User: The target is a GyrI-like domain-containing protein from Hyphomicrobiales.

Target sequence: MIEIVTLPEMVAIGIDIKARWEELHEAVPAAWARLHAAGTGAQSFLEASLGHHDGIHHELVGYLAAGKSETPDGMVRIVIAEQRYLKLRHEGPLKTIPQSYRRLYDHGERMGLRLTDFMLDFGYRAGLPEGPHELYVALAAEPLQLGG

Starting binder: MTIFEVLEEIAKLNGIDLSDEENLKILKKMSDKNLAAFKKLEEEVEGLSEIDKFIKAKPFMDIGRYDYSFVKAVKKAKKQ

Predicted structure:
């Protein structure tokens, strides 16, 4: 089921990547390997696609900050603003996540919603338990329309 | 880093013995298969939006997460 939800402001800690599309297949796995080697103690992780500009994608692999936790050396701290998303729970294998993202964008088009390139993927877990992913695509802010 | 080098680092982090020829063979086969598949994808995405290209690349980006599907592949191959 695809839902519209509002997520509150969040702070993510992790390794960020700024790379062209054709570099992501190497850059993102390398970032996951570095995150694993760092031994963060986090139990669940996300991948965030923070946007793209001039063919450069900004990705983050990491975890949500707990309280006033410090940012480890070699990592960044990113504020994710409160905003609205389309949300889909993905229960299939990772290789079918593209189909779930396609469903999200198709749903937005059918409902007349403006979706952005801001995407979140929650469900990466320590210790290799299988589990669902929750996929989010951010809605564009609606322009304010003053009284008619 | 190349994807083979990434897979080597992941293997070491997970205690996979790369001096074992069987393990190294599995790793190289996965790397070669991954690279070949990505090259085909590069041809297929010509003209697509950056979002569509990102979505199609997503499975390739997941290969390197810390719980690593290739660790499972090594275990599965040794059961055969």
């Amino acid at each position: 089921m695809i839902e519209i939800v509002t997520l509150p402001e969040m702070v993510a800690i992790g390794i960020d990547i700024k790379a062209r599309w054709e570099e992501l297949h190497e850059a993102v796995p390398a970032a996951w390997a570095r995150l694993h080697a760092a031994g963060t103690g986090a139990q669940s992780f996300l991948e965030a696609s923070l946007g793209h500009h001039d063919g450069i994608h900004h990705e983050l692999v990491g975890y949500l900050a707990a309280g006033k936790s410090e940012t480890p050396d070699g990592m960044v701290r990113i504020v994710i603003a409160e905003q609205r998303y389309l949300k889909l729970r993905h229960e299939g294998p990772l290789k079918t996540i593209p189909q779930s993202y396609r469903r999200l964008y198709d749903h937005g088009e059918r409902m007349g919603l403006r979706l952005t390139d801001f995407m979140l993927d929650f469900g990466y877990r320590a210790g290799l338990p299988e589990g669902p992913h929750e996929l989010y695509v951010a809605l564009a802010a609606e322009p304010l329309q003053l009284g008619g | 880093m190349t994807i083979f080098e990434v897979l080597e680092e992941i293997a070491k982090l997970n205690g996979i013995d790369l001096s074992d020829e069987e393990n190294l063979k599995i790793l190289k086969k996965m790397s070669d298969k991954n690279l070949a598949a990505f090259k085909k994808l590069e041809e297929e995405v010509e003209g697509l939006s950056e979002i569509d290209k990102f979505i199609k690349a997503k499975p390739f980006m997941d290969i390197g997460r810390y719980d690593y599907s290739f660790v499972k592949a090594v275990k599965k191959a040794k059961k055969q």

Expert: Every structure and effect discussed here is a computed prediction, with no binding measurements behind it.

User: What does M61Q do in the first trial?

Expert: It is predicted to weaken binding. In the binder's third helix, M61 rests against target L24 and V28, and glutamine reaches the same residues. The likely cost is chemical: a polar amide replaces a greasy side chain beside hydrocarbon groups that offer it no hydrogen bond. Binder F60 also loses touch with target H25. The starting design remains the incumbent, the best design so far.

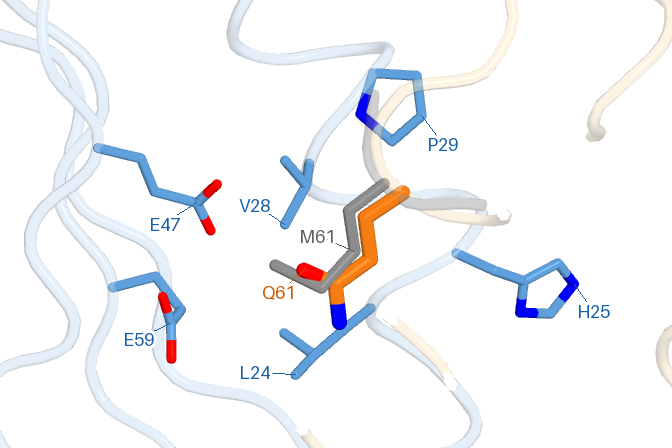
M61Q near target L24, H25, V28 and P29, with the old side chain in gray, the new one in orange and target residues in blue. The close-ups each come from a single predicted structure, whose polar contacts are dashed; the text follows the consensus of the predictions, so the two can differ.

User: What about I51R, earlier in that helix?

Expert: Predicted binding stays about the same. Isoleucine lies against target Y105 and D117; arginine keeps those contacts and forms a salt bridge with D117. That charge pair may only repay the cost of pulling charged groups away from water. The change is not kept.

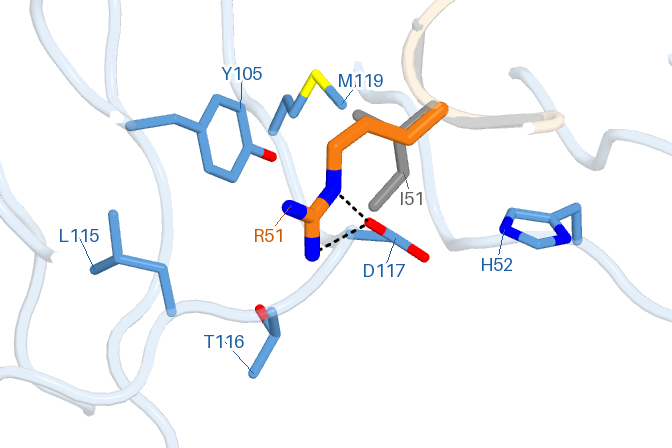
I51R with target Y105, D117 and M119.

User: And reversing a charge with D67R?

Expert: This is predicted to strengthen binding. In the fourth helix, the aspartate touches target L128, whereas the arginine lies against neighboring G127. Binder I63 gains contact with target W32, while binder R65 leaves W32 and Y124. These shifts do not clearly explain the gain, but the target loop here carries E130 and may prefer a positive neighbor. D67R joins the incumbent.

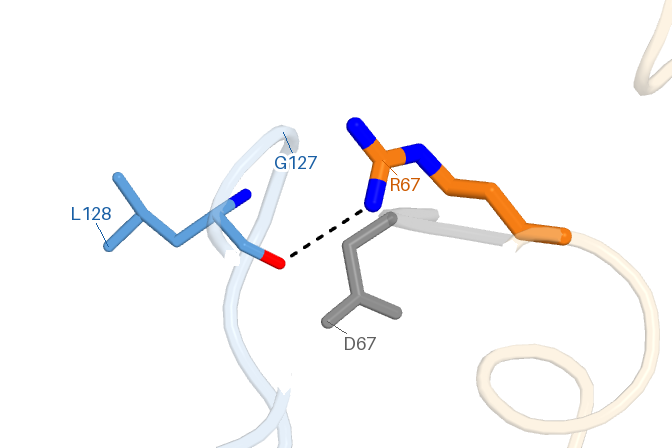
D67R beside target G127 and L128, with the old binder laid onto the new pose.

User: What happens when G64H adds a side chain to the fourth helix?

Expert: Little changes in predicted binding. Glycine has no stable contact, while histidine reaches target L94, Y124, L128 and P129. However, binder K56 now sits near target R102, and repulsion between these positive charges might offset the added packing. The incumbent keeps its glycine.

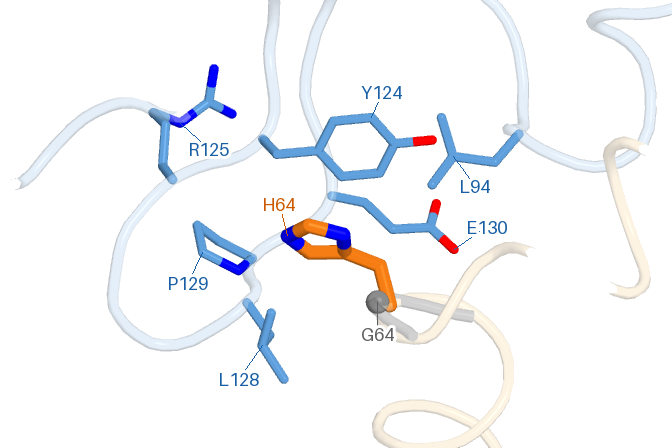
G64H among target L94, Y124, L128 and P129.

User: How does F38D fare in the second helix?

Expert: It is predicted to weaken binding greatly. The phenylalanine ring spreads across target W21, E22 and H25. Aspartate holds on to H25 alone, albeit with a hydrogen bond, and binder I3 and F60 lose contacts too. A short acid probably cannot replace the ring's broad surface, and it may be repelled by E22. F38 stays.

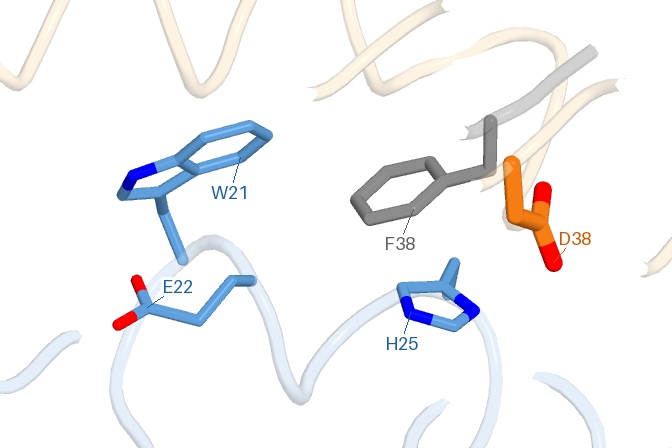
F38D with target W21, E22 and H25.

User: What does I51R do now that the binder carries R67?

Expert: Again, predicted binding is essentially unchanged. Arginine preserves the isoleucine's packing against target Y105 and D117 and pairs with the charge of D117, to no evident benefit. The incumbent stands.

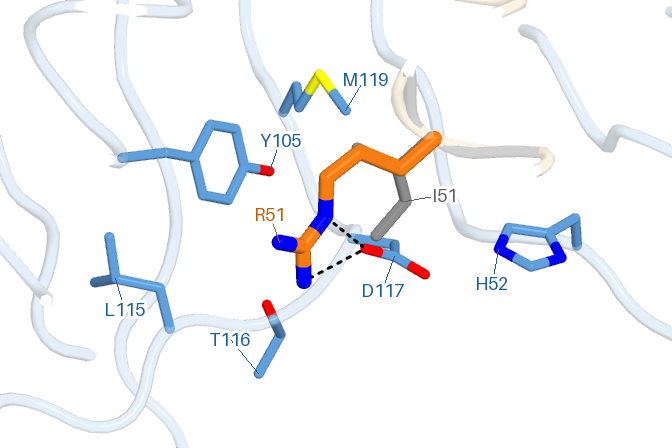
I51R beside target Y105 and D117.

User: What about I63Y, at the start of the fourth helix?

Expert: The change is predicted to strengthen binding. Isoleucine touches only target W32, while tyrosine extends over P29, W32, A33 and H36. These line one face of a target helix, and a large flat ring plausibly covers that mostly nonpolar surface better than a compact branched side chain. Y63 is carried forward.

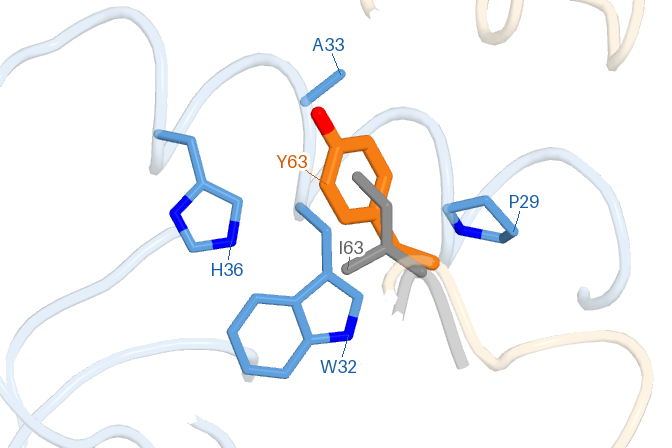
I63Y against target P29, W32, A33 and H36.

User: How does the combination K25E+F54L+G64H do?

Expert: Together they are predicted to strengthen binding, and all three enter the incumbent. Binder position 25, in the second helix, has no lasting target contact with either residue. In the third helix, F54 touches target L24, S49, E59 and M119, while the smaller leucine touches H57 and M119. Position 64 goes from grazing target E130 to packing against W32 and Y124 and hydrogen bonding to H36.

Binder K58 also trades its salt bridges with target E47 and D121 for a hydrogen bond to S49. No single change can take the credit. G64H alone made little difference earlier, though its neighbors and contacts were different then.

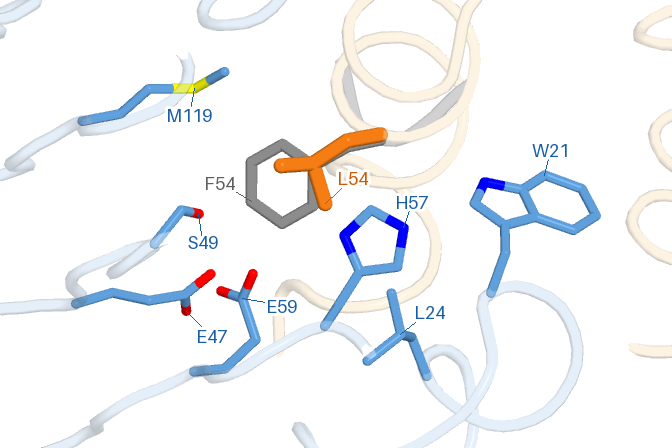
F54L with target L24, S49, H57, E59 and M119.

User: What does I3H do in the first helix?

Expert: It leaves predicted binding about where it was. Isoleucine rests on target E26 and P29; with histidine, that packing gives way to a backbone hydrogen bond with E26. The exchange appears roughly even, and I3 is retained.

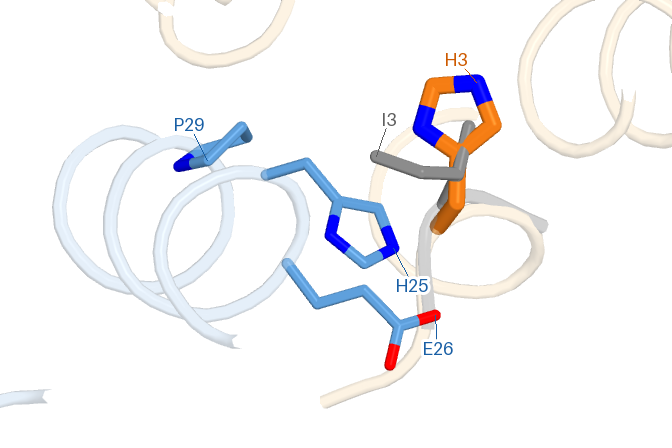
I3H near target H25, E26 and P29.

User: And K58R, which keeps the positive charge?

Expert: No real shift in binding is predicted. Lysine hydrogen bonds to target S49 and lies against Y101. Arginine keeps Y101, forms salt bridges with E47 and D121, and hydrogen bonds to Y124. Meanwhile binder F60, M61 and D62 lose contacts, which may cancel any gain. The lysine stays.

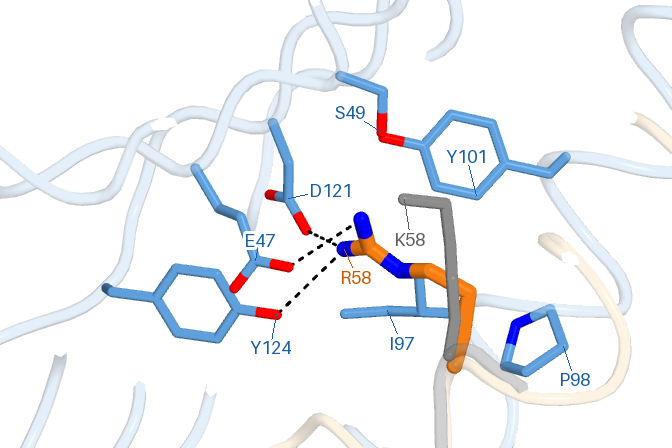
K58R among target E47, S49, Y101, D121 and Y124.

User: What comes of Y63E?

Expert: Glutamate here is predicted to weaken binding. Tyrosine covers target W32, A33 and H36, whereas glutamate touches W32 and Y124 and hydrogen bonds to H36. Binder R67 also loses its contact with target G127 and the salt bridge it has by now formed with E130. Both the lost ring and the disturbed loop contacts could contribute, so the incumbent keeps Y63.

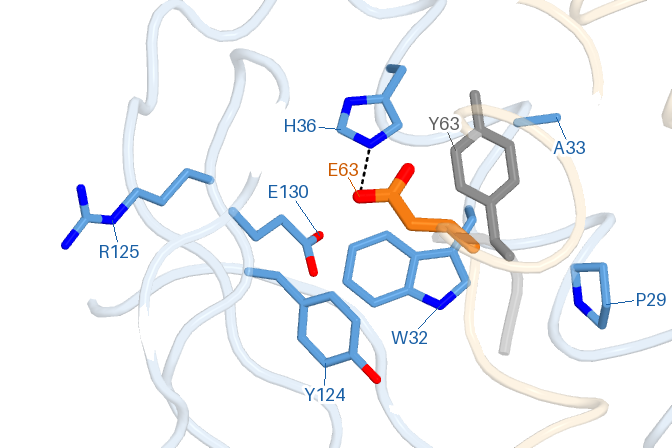
Y63E with target W32, A33, H36, Y124 and E130.

User: How about a larger ring, with F38W?

Expert: Predicted binding holds about level. Tryptophan covers target W21, E22 and H25 just as phenylalanine does, and adds a hydrogen bond to H25. Set beside F38D, this suggests that aromatic coverage matters here more than that bond. The change is not adopted.

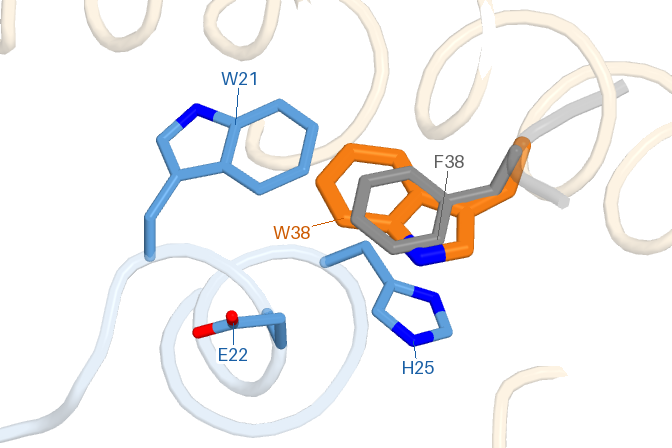
F38W against target W21, E22 and H25.

User: What is the effect of L35A+E50V+I51T?

Expert: The set is predicted to be roughly neutral for binding. Binder position 35 makes no regular target contact before or after. At the start of the third helix, valine keeps the glutamate's contact with target H52 but loses its hydrogen bond to H57. Threonine keeps the isoleucine's contacts with Y105 and D117 and hydrogen bonds to D117. Losses and gains may balance, or each may be small. None is kept.

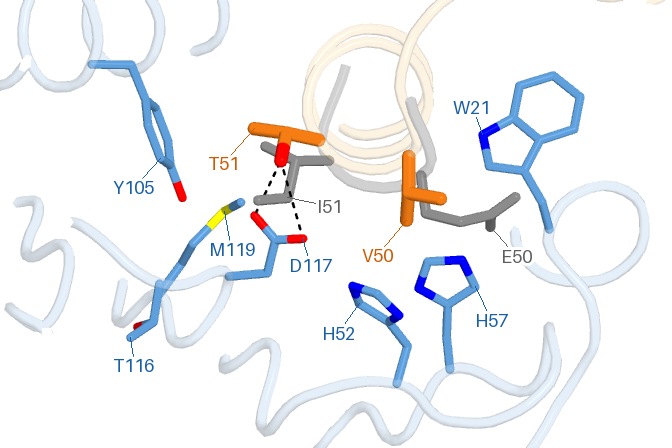
I51T+E50V near target H52, H57, Y105 and D117.

User: And Y66H in the fourth helix?

Expert: It makes little difference to predicted binding. Tyrosine leans on target P29, which histidine only brushes, so that contact may contribute little. The incumbent is unchanged.

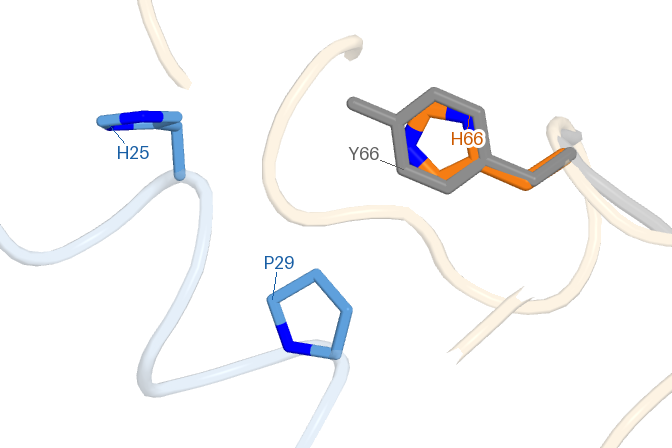
Y66H beside target H25 and P29.

User: What about Y66F at the same position?

Expert: Binding is again predicted to be much the same. Phenylalanine lies against target P29 as tyrosine does, suggesting that the hydroxyl is dispensable. Y66 remains.

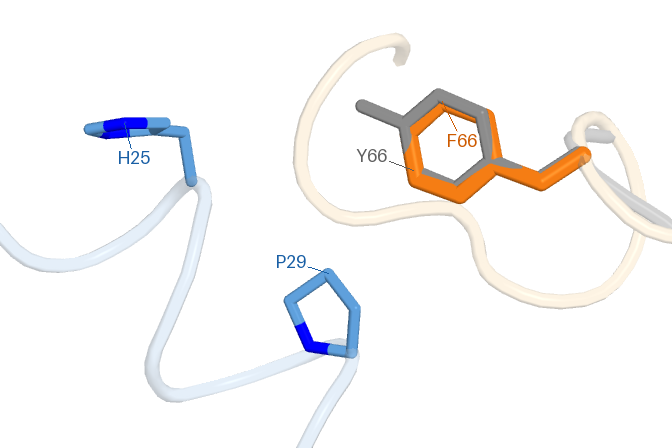
Y66F beside target H25 and P29.

User: How does E42Q+A57G+D62S turn out?

Expert: The predicted effect on binding is negligible. In the second helix, glutamine preserves the glutamate's contact with target W21. In the third, glycine lacks the alanine's methyl group and hardly reaches W21. In the following loop, serine gives up the aspartate's contact with target Y124 and just skims P29 and L94. Binder I55 gains target M119, but the contacts do not fully explain why the losses are tolerated. The set is dropped.

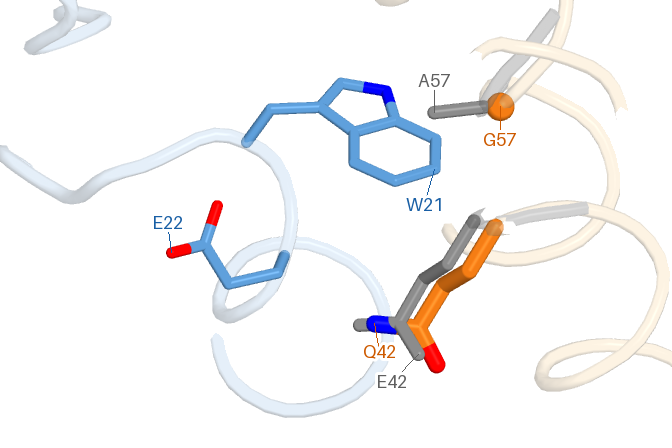
E42Q+A57G near target W21 and E22.

User: What does I51R do in the present incumbent?

Expert: Once more, it is predicted neither to strengthen nor to weaken binding appreciably. Packing against target Y105 and D117 persists and the D117 salt bridge appears. With the same outcome in three backgrounds, that bridge seems to bring no net advantage. I51 stays.

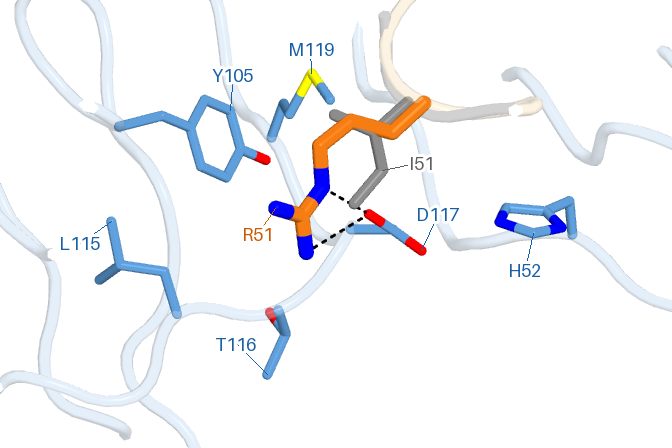
I51R with target Y105, T116 and D117.

User: And L35F in the second helix?

Expert: Predicted binding barely moves. Neither leucine nor phenylalanine makes a sustained target contact, so the added bulk apparently has nothing on the target to cover. The change is set aside.

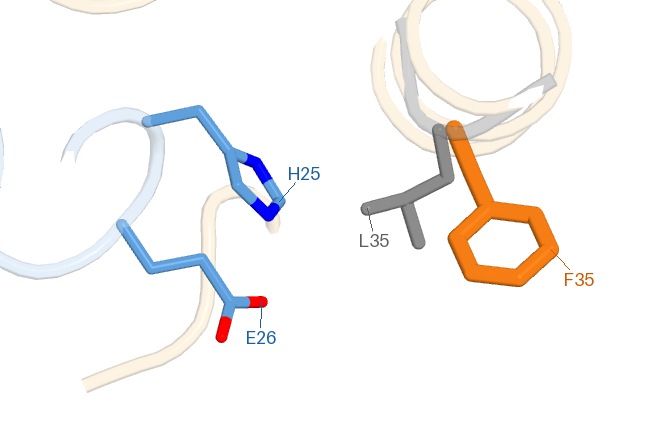
L35F with target H25 and E26.

User: What happens with L41F+Y63I+H64G?

Expert: This combination is predicted to weaken binding by a large margin. Binder position 41 touches target W21 with either side chain. Isoleucine at 63 keeps W32 but loses A33 and H36. Glycine at 64 gives up the histidine's packing on W32 and Y124 and its hydrogen bond to H36. Elsewhere, binder K53 loses its backbone hydrogen bond to target W21, A57 leaves W21, and L54 leaves M119.

Reverting 63 probably contributes, given the earlier I63Y trial, but the other changes may share the blame, since a bulkier F41 could disturb the packing around W21. The incumbent is retained.

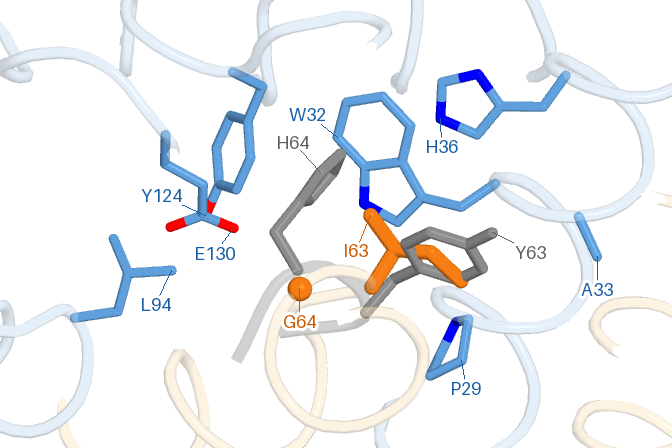
Y63I+H64G with target W32, A33, H36, Y124 and E130.

User: Which design is best overall, and what does this target want from a binder?

Expert: The best carries K25E+F54L+I63Y+G64H+D67R. It is predicted to bind far more strongly than the starting design, with a confidently modelled interface.

Final binder: MTIFEVLEEIAKLNGIDLSDEENLEILKKMSDKNLAAFKKLEEEVEGLSEIDKLIKAKPFMDYHRYRYSFVKAVKKAKKQ

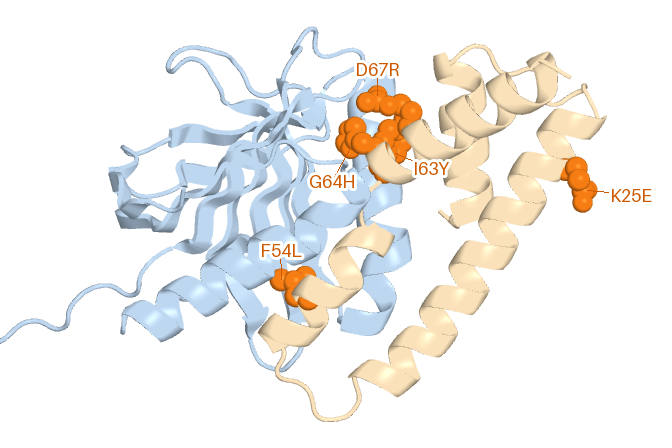
The whole final complex, with the target in pale blue, the binder in pale orange and the side chains that differ from the start as orange spheres.

The predictions favor aromatic coverage of two target patches. Binder position 38 suits phenylalanine or tryptophan over target W21, E22 and H25, with binder L41, E42, V45, K53 and A57 also gathered around W21. Position 63 suits tyrosine over target W32, A33 and H36. Between these patches, methionine is preferred to glutamine at 61, against target L24 and V28.

At 67, arginine is favored over aspartate. In the final model it hydrogen bonds to the backbone of target R125, A126 and G127 and forms a salt bridge with E130. H64 and L54 also sit in the interface, but they are supported only as part of a combination with E25.

Binder positions 3, 35, 51 and 66 tolerate the replacements tried, and 58 accepts lysine or arginine. The predictions argue against acids at 38 or 63, against a polar amide at 61, and against expecting a new salt bridge or hydrogen bond to make up for lost nonpolar packing.